Engineer: How does a binder cover exposed nonpolar side chains while satisfying the histidines, asparagines and arginine beside them? That is the problem on this TGS domain-containing protein from unclassified Chloroflexota.

The target sequence is MFEMIISVQLHTILQRQTPEGLVRAMEVSLSDGCTIADLIAHLGIKLSPDALLIAVNGRVADVHQPLSNGDHINLMPAISGG

The starting 80-residue minibinder is SEEEELEEEIEELLEDVGEVFRNMKRFLKEEEGEEEREEIYEEWEKFSKKFLRILKKNNPDVKETEERLYRIIEDVLYEQ

The two are predicted to dock like this:
């Protein structure tokens, strides 16, 4: 089984509260062939893909974009929490 | 009030837009040439247009956020 390592920067309500503090960045291991949609599911993000903004390696992307090993992802919601 | 809560959440989102723009700039490698600056600017505009479209779809009472986004773009463009 071949896996990719993806670097993810999480913004606003996507950030993860832990006992050590707020987690803004993490590395994620995914199988080859995964897309950004698969990453979102792996992270447990429940927001509709239509409410998320995605940048891959500094460029705007969508959920259908395939991931490559070493990709650097920014995820941000464009909705209010209420 | 609901209006005050919405505005506070939008301010938080805009602060993070700035952080995203700084990350995009860092990753695309800050270049001295005007052509690289234009490419980064175009990606920031693309991001901003998607942000506004999504925000307004989910929060139809949002106003005057476009001007604030362009101010963020200018601030990040000229940061070191």
């Amino acid at each position: 089984m071949f896996e990719m390592i993806i670097s993810v920067q999480l913004h606003t309500i996507l950030q993860r509260q832990t006992p050590e503090g707020l987690v803004r960045a993490m590395e994620v291991s995914l199988s080859d062939g995964c897309t950004i949609a698969d990453l979102i599911a792996h992270l447990g993000i429940k927001l509709s893909p239509d409410a998320l903004l995605i940048a891959v390696n500094g460029r705007v992307a969508d959920v259908h974009q395939p991931l490559s090993n070493g990709d650097h992802i920014n995820l941000m919601p464009a909705i209010s929490g209420g | 009030s609901e209006e005050e809560e919405l505005e506070e959440e939008i301010e938080e989102l805009l602060e993070d837009v700035g952080e995203v723009f700084r990350n995009m700039k860092r990753f695309l490698k800050e270049e001295e040439g005007e052509e690289e600056r234009e490419e980064i600017y175009e990606e920031w505009e693309k991001f901003s247009k998607k942000f506004l479209r999504i925000l307004k779809k989910n929060n139809p009472d949002v106003k005057e956020t476009e001007e604030r986004l362009y101010r963020i773009i200018e601030d990040v463009l000229y940061e070191q």

Analyst: Two binder helices lie across the target's strands, covering its L53, V60 and M76. Every structure and outcome here is computed, not measured.

Engineer: Each step alters the current lead, the best binder so far. What about V to E at position 17 and E to D at position 43?

Analyst: The modelled interface deteriorates sharply, leaving no reliable pose. Charge beside target M76 may be costly, as may shortening the side chain that reaches target V60's backbone.

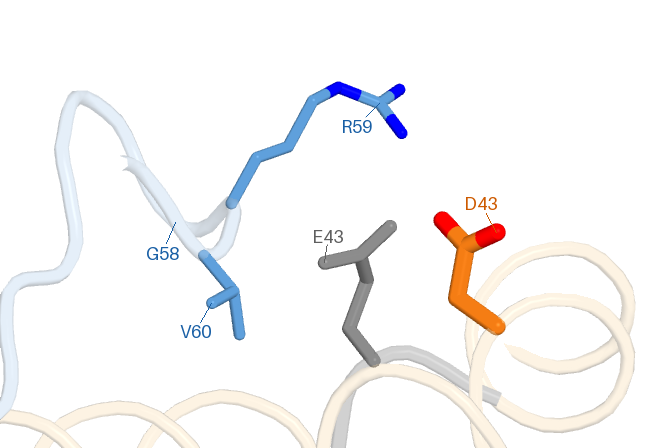
E to D at position 43 is overlaid on the earlier pose near target R59 and V60, with old side chain gray, new orange and target blue. In every panel, a dashed line is a polar contact in that particular model; the description keeps to bonds found in a majority of the models.

Engineer: E to V at position 9, V to A at 20, N to Y at 23 and F to M at 27?

Analyst: The modelled interface deteriorates. Hydrogen bonds to target G81 and N74 disappear, and alanine only grazes target H11 and N74, no longer reaching M76.

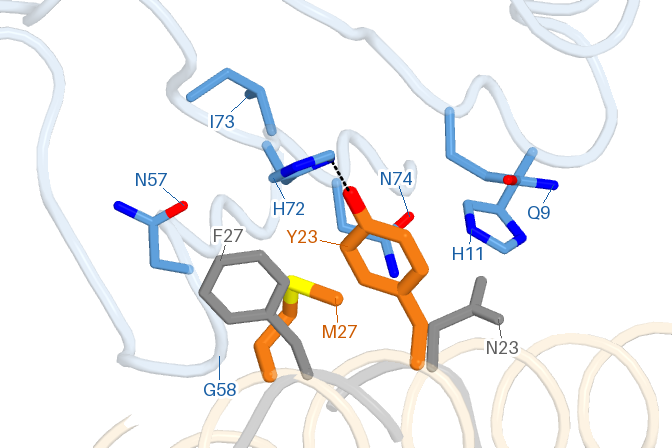
F to M at position 27 and N to Y at 23 appear with target N57, H72 and N74.

Engineer: E to Q at position 19, L to V at 28, F to I at 51 and I to V at 54?

Analyst: A large deterioration follows. The first three positions lose steady contact, and valine 54 misses target D50, A51 and L53. Smaller side chains probably cover this surface poorly.

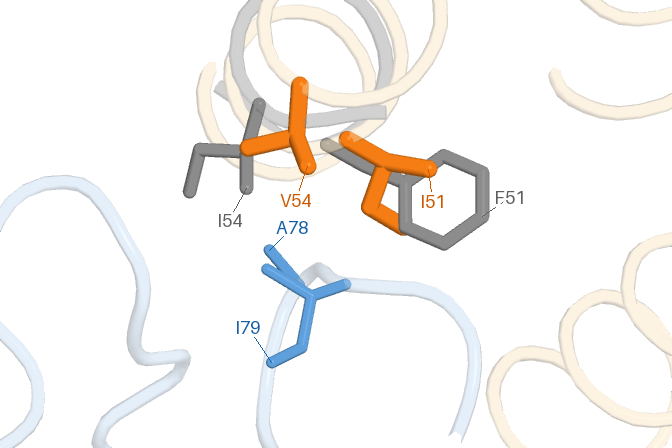
I to V at position 54 and F to I at 51 appear near target A78 and I79, with the old binder overlaid on the new pose.

Engineer: L to I at position 28 and F to Y at 51?

Analyst: The modelled interface deteriorates badly. Isoleucine scarcely reaches target G58, while tyrosine keeps target M76 but loses L53 and A78. Neither swap can be blamed alone.

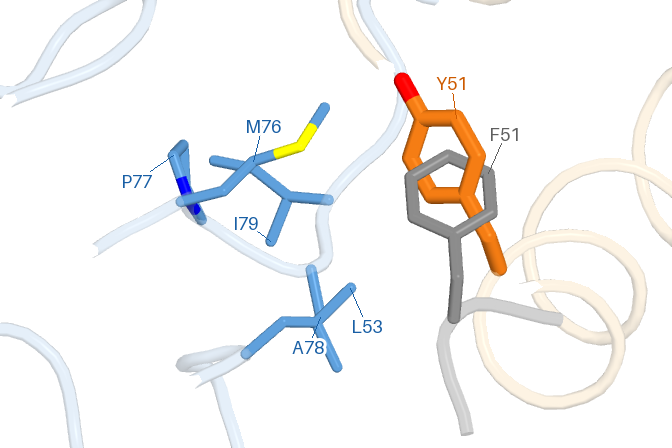
F to Y at position 51 is shown with target L53, M76 and A78.

Engineer: E to A at position 12 and E to T at 43?

Analyst: Together they bring a steep deterioration. Position 12 has little contact to lose. Threonine still touches target R59 and V60 but lacks the backbone hydrogen bond, perhaps being too short.

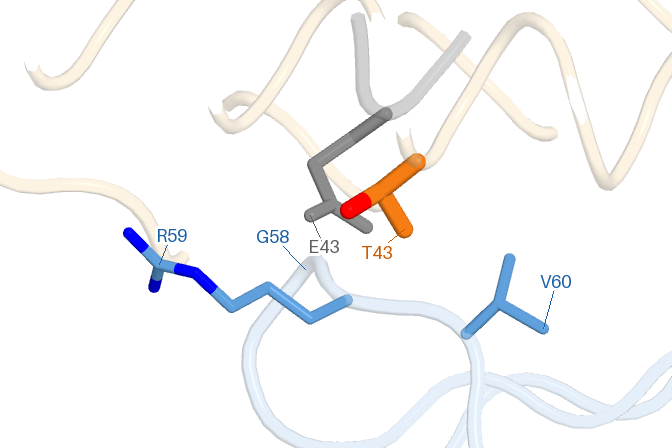
E to T at position 43 sits beside target G58, R59 and V60.

Engineer: E to I at position 19 and F to K at 27?

Analyst: The modelled interface improves, and both swaps enter the current lead. Isoleucine rests against target H11, as glutamate does. Lysine keeps contact with target N57 and H72 and adds a hydrogen bond to H72, plausibly suiting this polar edge. Elsewhere, binder D16 gains a hydrogen bond to target H11, and binder E31 a salt bridge to target R59.

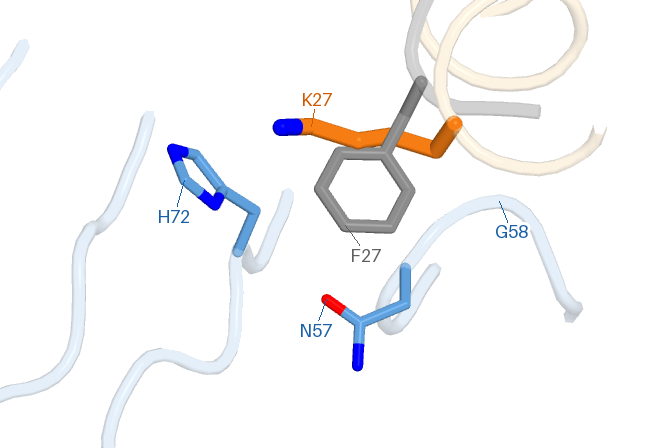
F to K at position 27 appears with target N57 and H72.

Engineer: D to T at position 16 and V to L at 20?

Analyst: The modelled interface deteriorates greatly. Threonine loses the hydrogen bonds to target H11 and T12. Leucine reaches more residues, including target L53, but binder L13 and I19 lose contacts, suggesting that its shape displaces the helix.

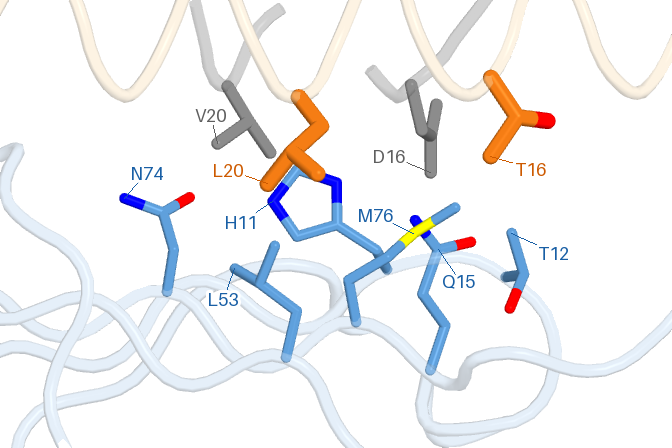
D to T at position 16 and V to L at 20 face target H11, T12 and M76.

Engineer: D to A at position 16, V to I at 20, N to D at 23 and E to Q at 43?

Analyst: This step improves the modelled interface, so all four carry forward. Isoleucine adds contact with target M76, and aspartate hydrogen-bonds to target Q9, H72 and N74. Glutamine preserves the bond to target V60's backbone. The gains apparently outweigh the hydrogen bonds that alanine gives up.

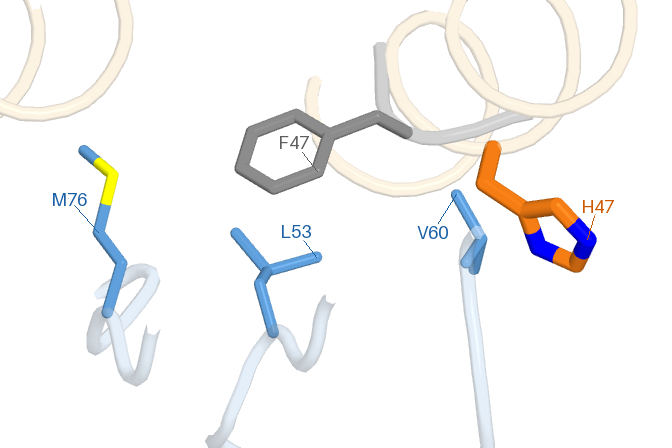
F to H at position 47 is overlaid on the earlier pose near target L53, V60 and M76.

Engineer: And what of L to T at position 28 and F to H at 47, the step that comes just before those four swaps?

Analyst: Against the earlier lead, the modelled interface deteriorates severely, with no dependable pose, so neither is kept. Binder F47 covers target L53, V60 and M76, and binder L28 meets target G58 and R59. Smaller, more polar replacements probably serve these sites poorly. The current lead remains the design with the four swaps.

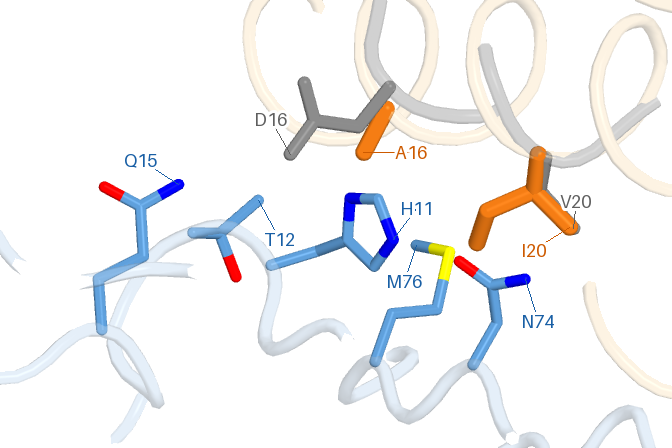
D to A at position 16 and V to I at 20 appear with target H11, N74 and M76.

Engineer: From that lead, L to N at position 13 and F to Y at 51?

Analyst: The modelled interface holds steady, and the current lead stays. Asparagine trades contact with target P77 for a hydrogen bond to A78's backbone. Tyrosine here retains all of phenylalanine's partners, so its effect seems to depend on context.

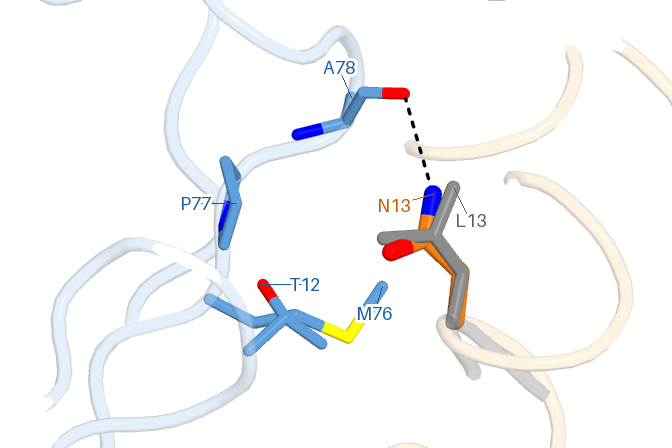
L to N at position 13 is drawn with target M76, P77 and A78.

Engineer: A to D at position 16, I to V at 20, K to D at 27 and Q to E at 43?

Analyst: The modelled interface deteriorates. Aspartate 16 regains its hydrogen bonds, but valine loses target M76, and binder D23 loses its bonds to target Q9 and H72. Placing another acid near D23 may disturb that network.

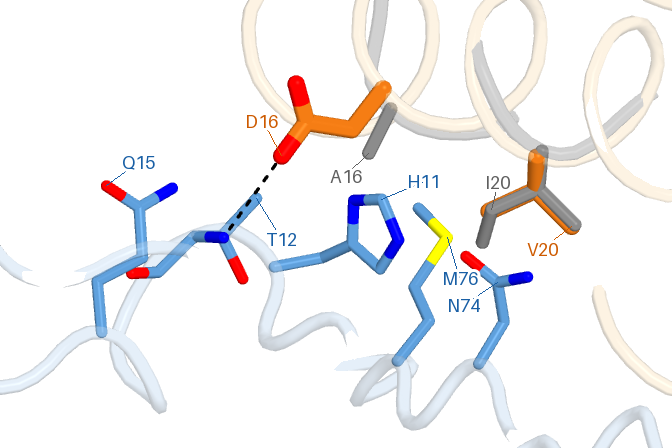
A to D at position 16 and I to V at 20 face target H11, T12 and M76.

Engineer: A to Y at position 16, I to L at 20, E to N at 32 and E to R at 39?

Analyst: The deterioration is large, and the binder has no trustworthy placement. Two salt-bridge partners of target R59 are removed, one replaced by a like charge. Tyrosine may also crowd target H11.

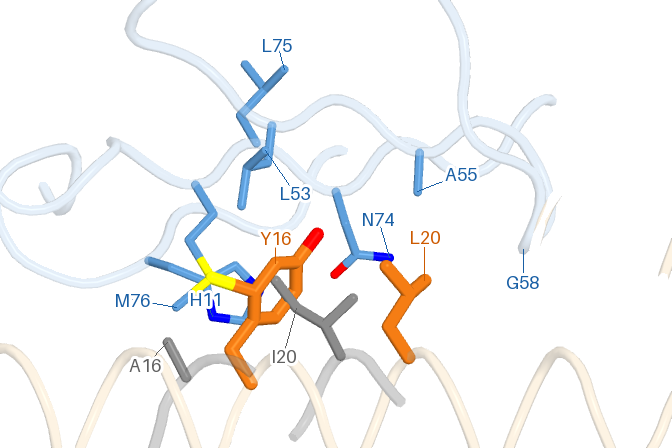
A to Y at position 16 and I to L at 20 are shown with target H11, N74 and M76.

Engineer: E to L at position 2, L to I at 28, K to A at 46 and E to D at 64?

Analyst: Little changes, and none is kept. Positions 2 and 64 make no steady contact. Isoleucine retains target G58, while alanine only brushes target V60, suggesting that lysine's contact there is dispensable.

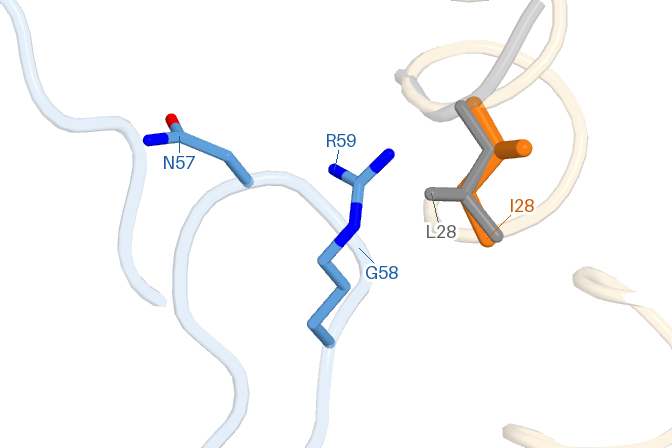
L to I at position 28 appears beside target G58 and R59.

Engineer: R to Q at position 26, L to V at 28, K to W at 50 and I to N at 54?

Analyst: With these, the modelled interface deteriorates. Tryptophan spreads over target A51, L52, L53 and A78, but asparagine keeps only A78, and binder F51 loses target L53 and A78. The added bulk may come at its neighbours' expense.

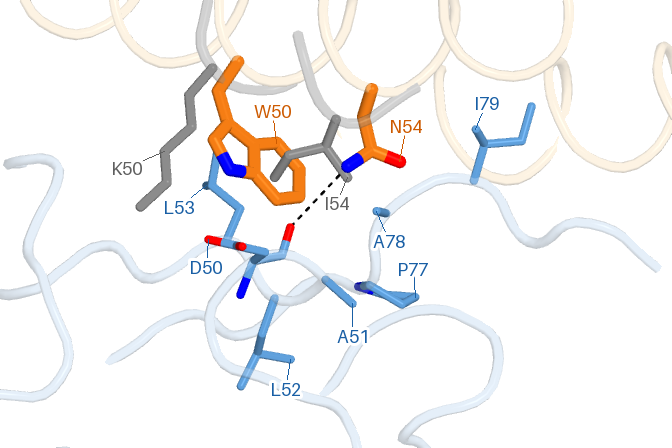
K to W at position 50 and I to N at 54 appear with target A51, L53 and A78.

Engineer: I to E at position 19, K to S at 27, E to G at 31 and N to W at 58?

Analyst: The modelled interface stays about level, so the current lead stands. Serine loses target H72 and glycine loses a salt bridge to target R59. Tryptophan settles against target I79, possibly compensating.

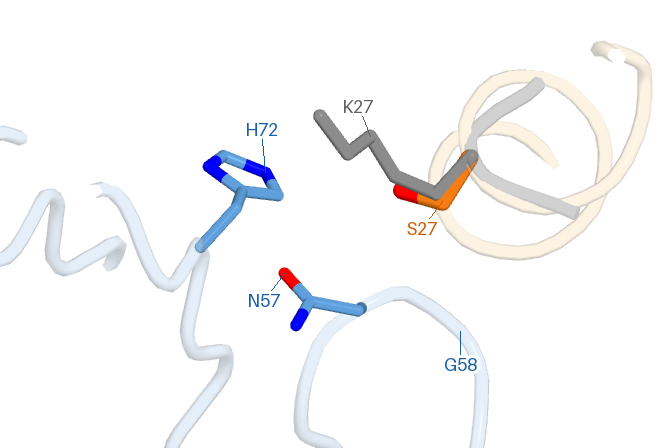
K to S at position 27 is drawn with target N57 and H72.

Engineer: K to Y at position 27 and L to M at 55?

Analyst: There is no appreciable change, and neither carries forward. Tyrosine keeps lysine's partners and hydrogen-bonds to target N57. Methionine, like leucine, only skims target A78.

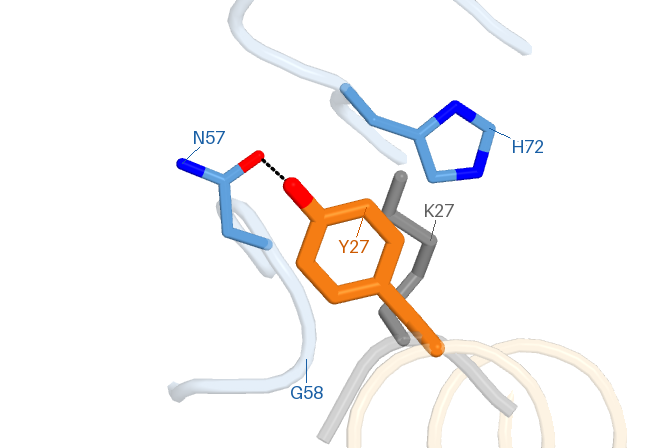
K to Y at position 27 sits near target N57 and H72.

Engineer: I to E at position 19, L to W at 28, K to M at 46 and F to L at 47?

Analyst: The modelled interface deteriorates markedly. Leucine fails to reach target M76. Tryptophan hydrogen-bonds to target G58's backbone, but binder M24 loses target A55 and binder E31 its salt bridge. Losing the phenyl ring is a plausible cause, though it is never isolated.

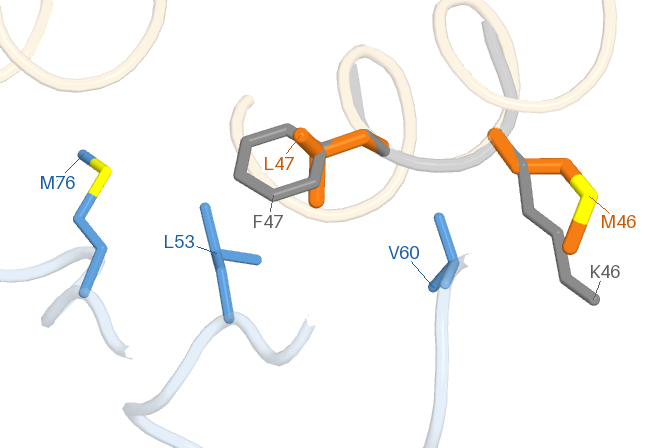
F to L at position 47 and K to M at 46 face target L53, V60 and M76.

Engineer: A to S at position 16 and K to F at 57?

Analyst: The modelled interface is essentially unchanged, and neither is kept. Serine is small and preserves contact with target H11 and M76, while phenylalanine finds no steady partner.

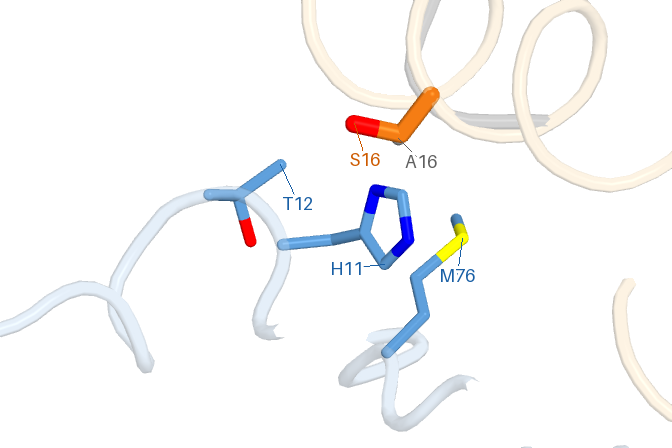
A to S at position 16 appears with target H11, T12 and M76.

Engineer: Which design is best overall?

Analyst: The one carrying A16, I19, I20, D23, K27 and Q43, whose modelled interface is confidently predicted and greatly improved over the start: SEEEELEEEIEELLEAVGIIFRDMKRKLKEEEGEEEREEIYEQWEKFSKKFLRILKKNNPDVKETEERLYRIIEDVLYEQ

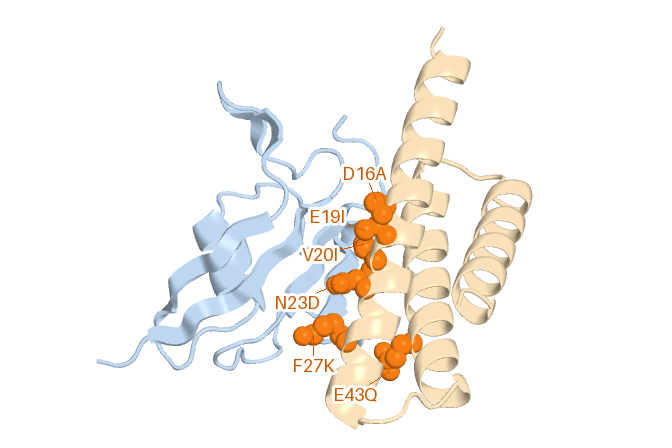
The final complex shows the target in pale blue, the binder in pale orange and the changed side chains as orange spheres.

Engineer: What does this target want from a binder?

Analyst: The predictions favor nonpolar cover for target L53, V60, M76 and A78, supplied by binder I20, F47, F51 and I54. Around that centre, they favor a small residue at 16, aspartate at 23 for target Q9, H72 and N74, glutamine or glutamate at 43 to reach target V60's backbone, and acids near target R59. Position 27 tolerates several side chains.

They disfavor charge at 17, leucine at 20, shortening 43 and shrinking 47, 51 or 54. Because every step combines swaps, each single-position preference remains an inference.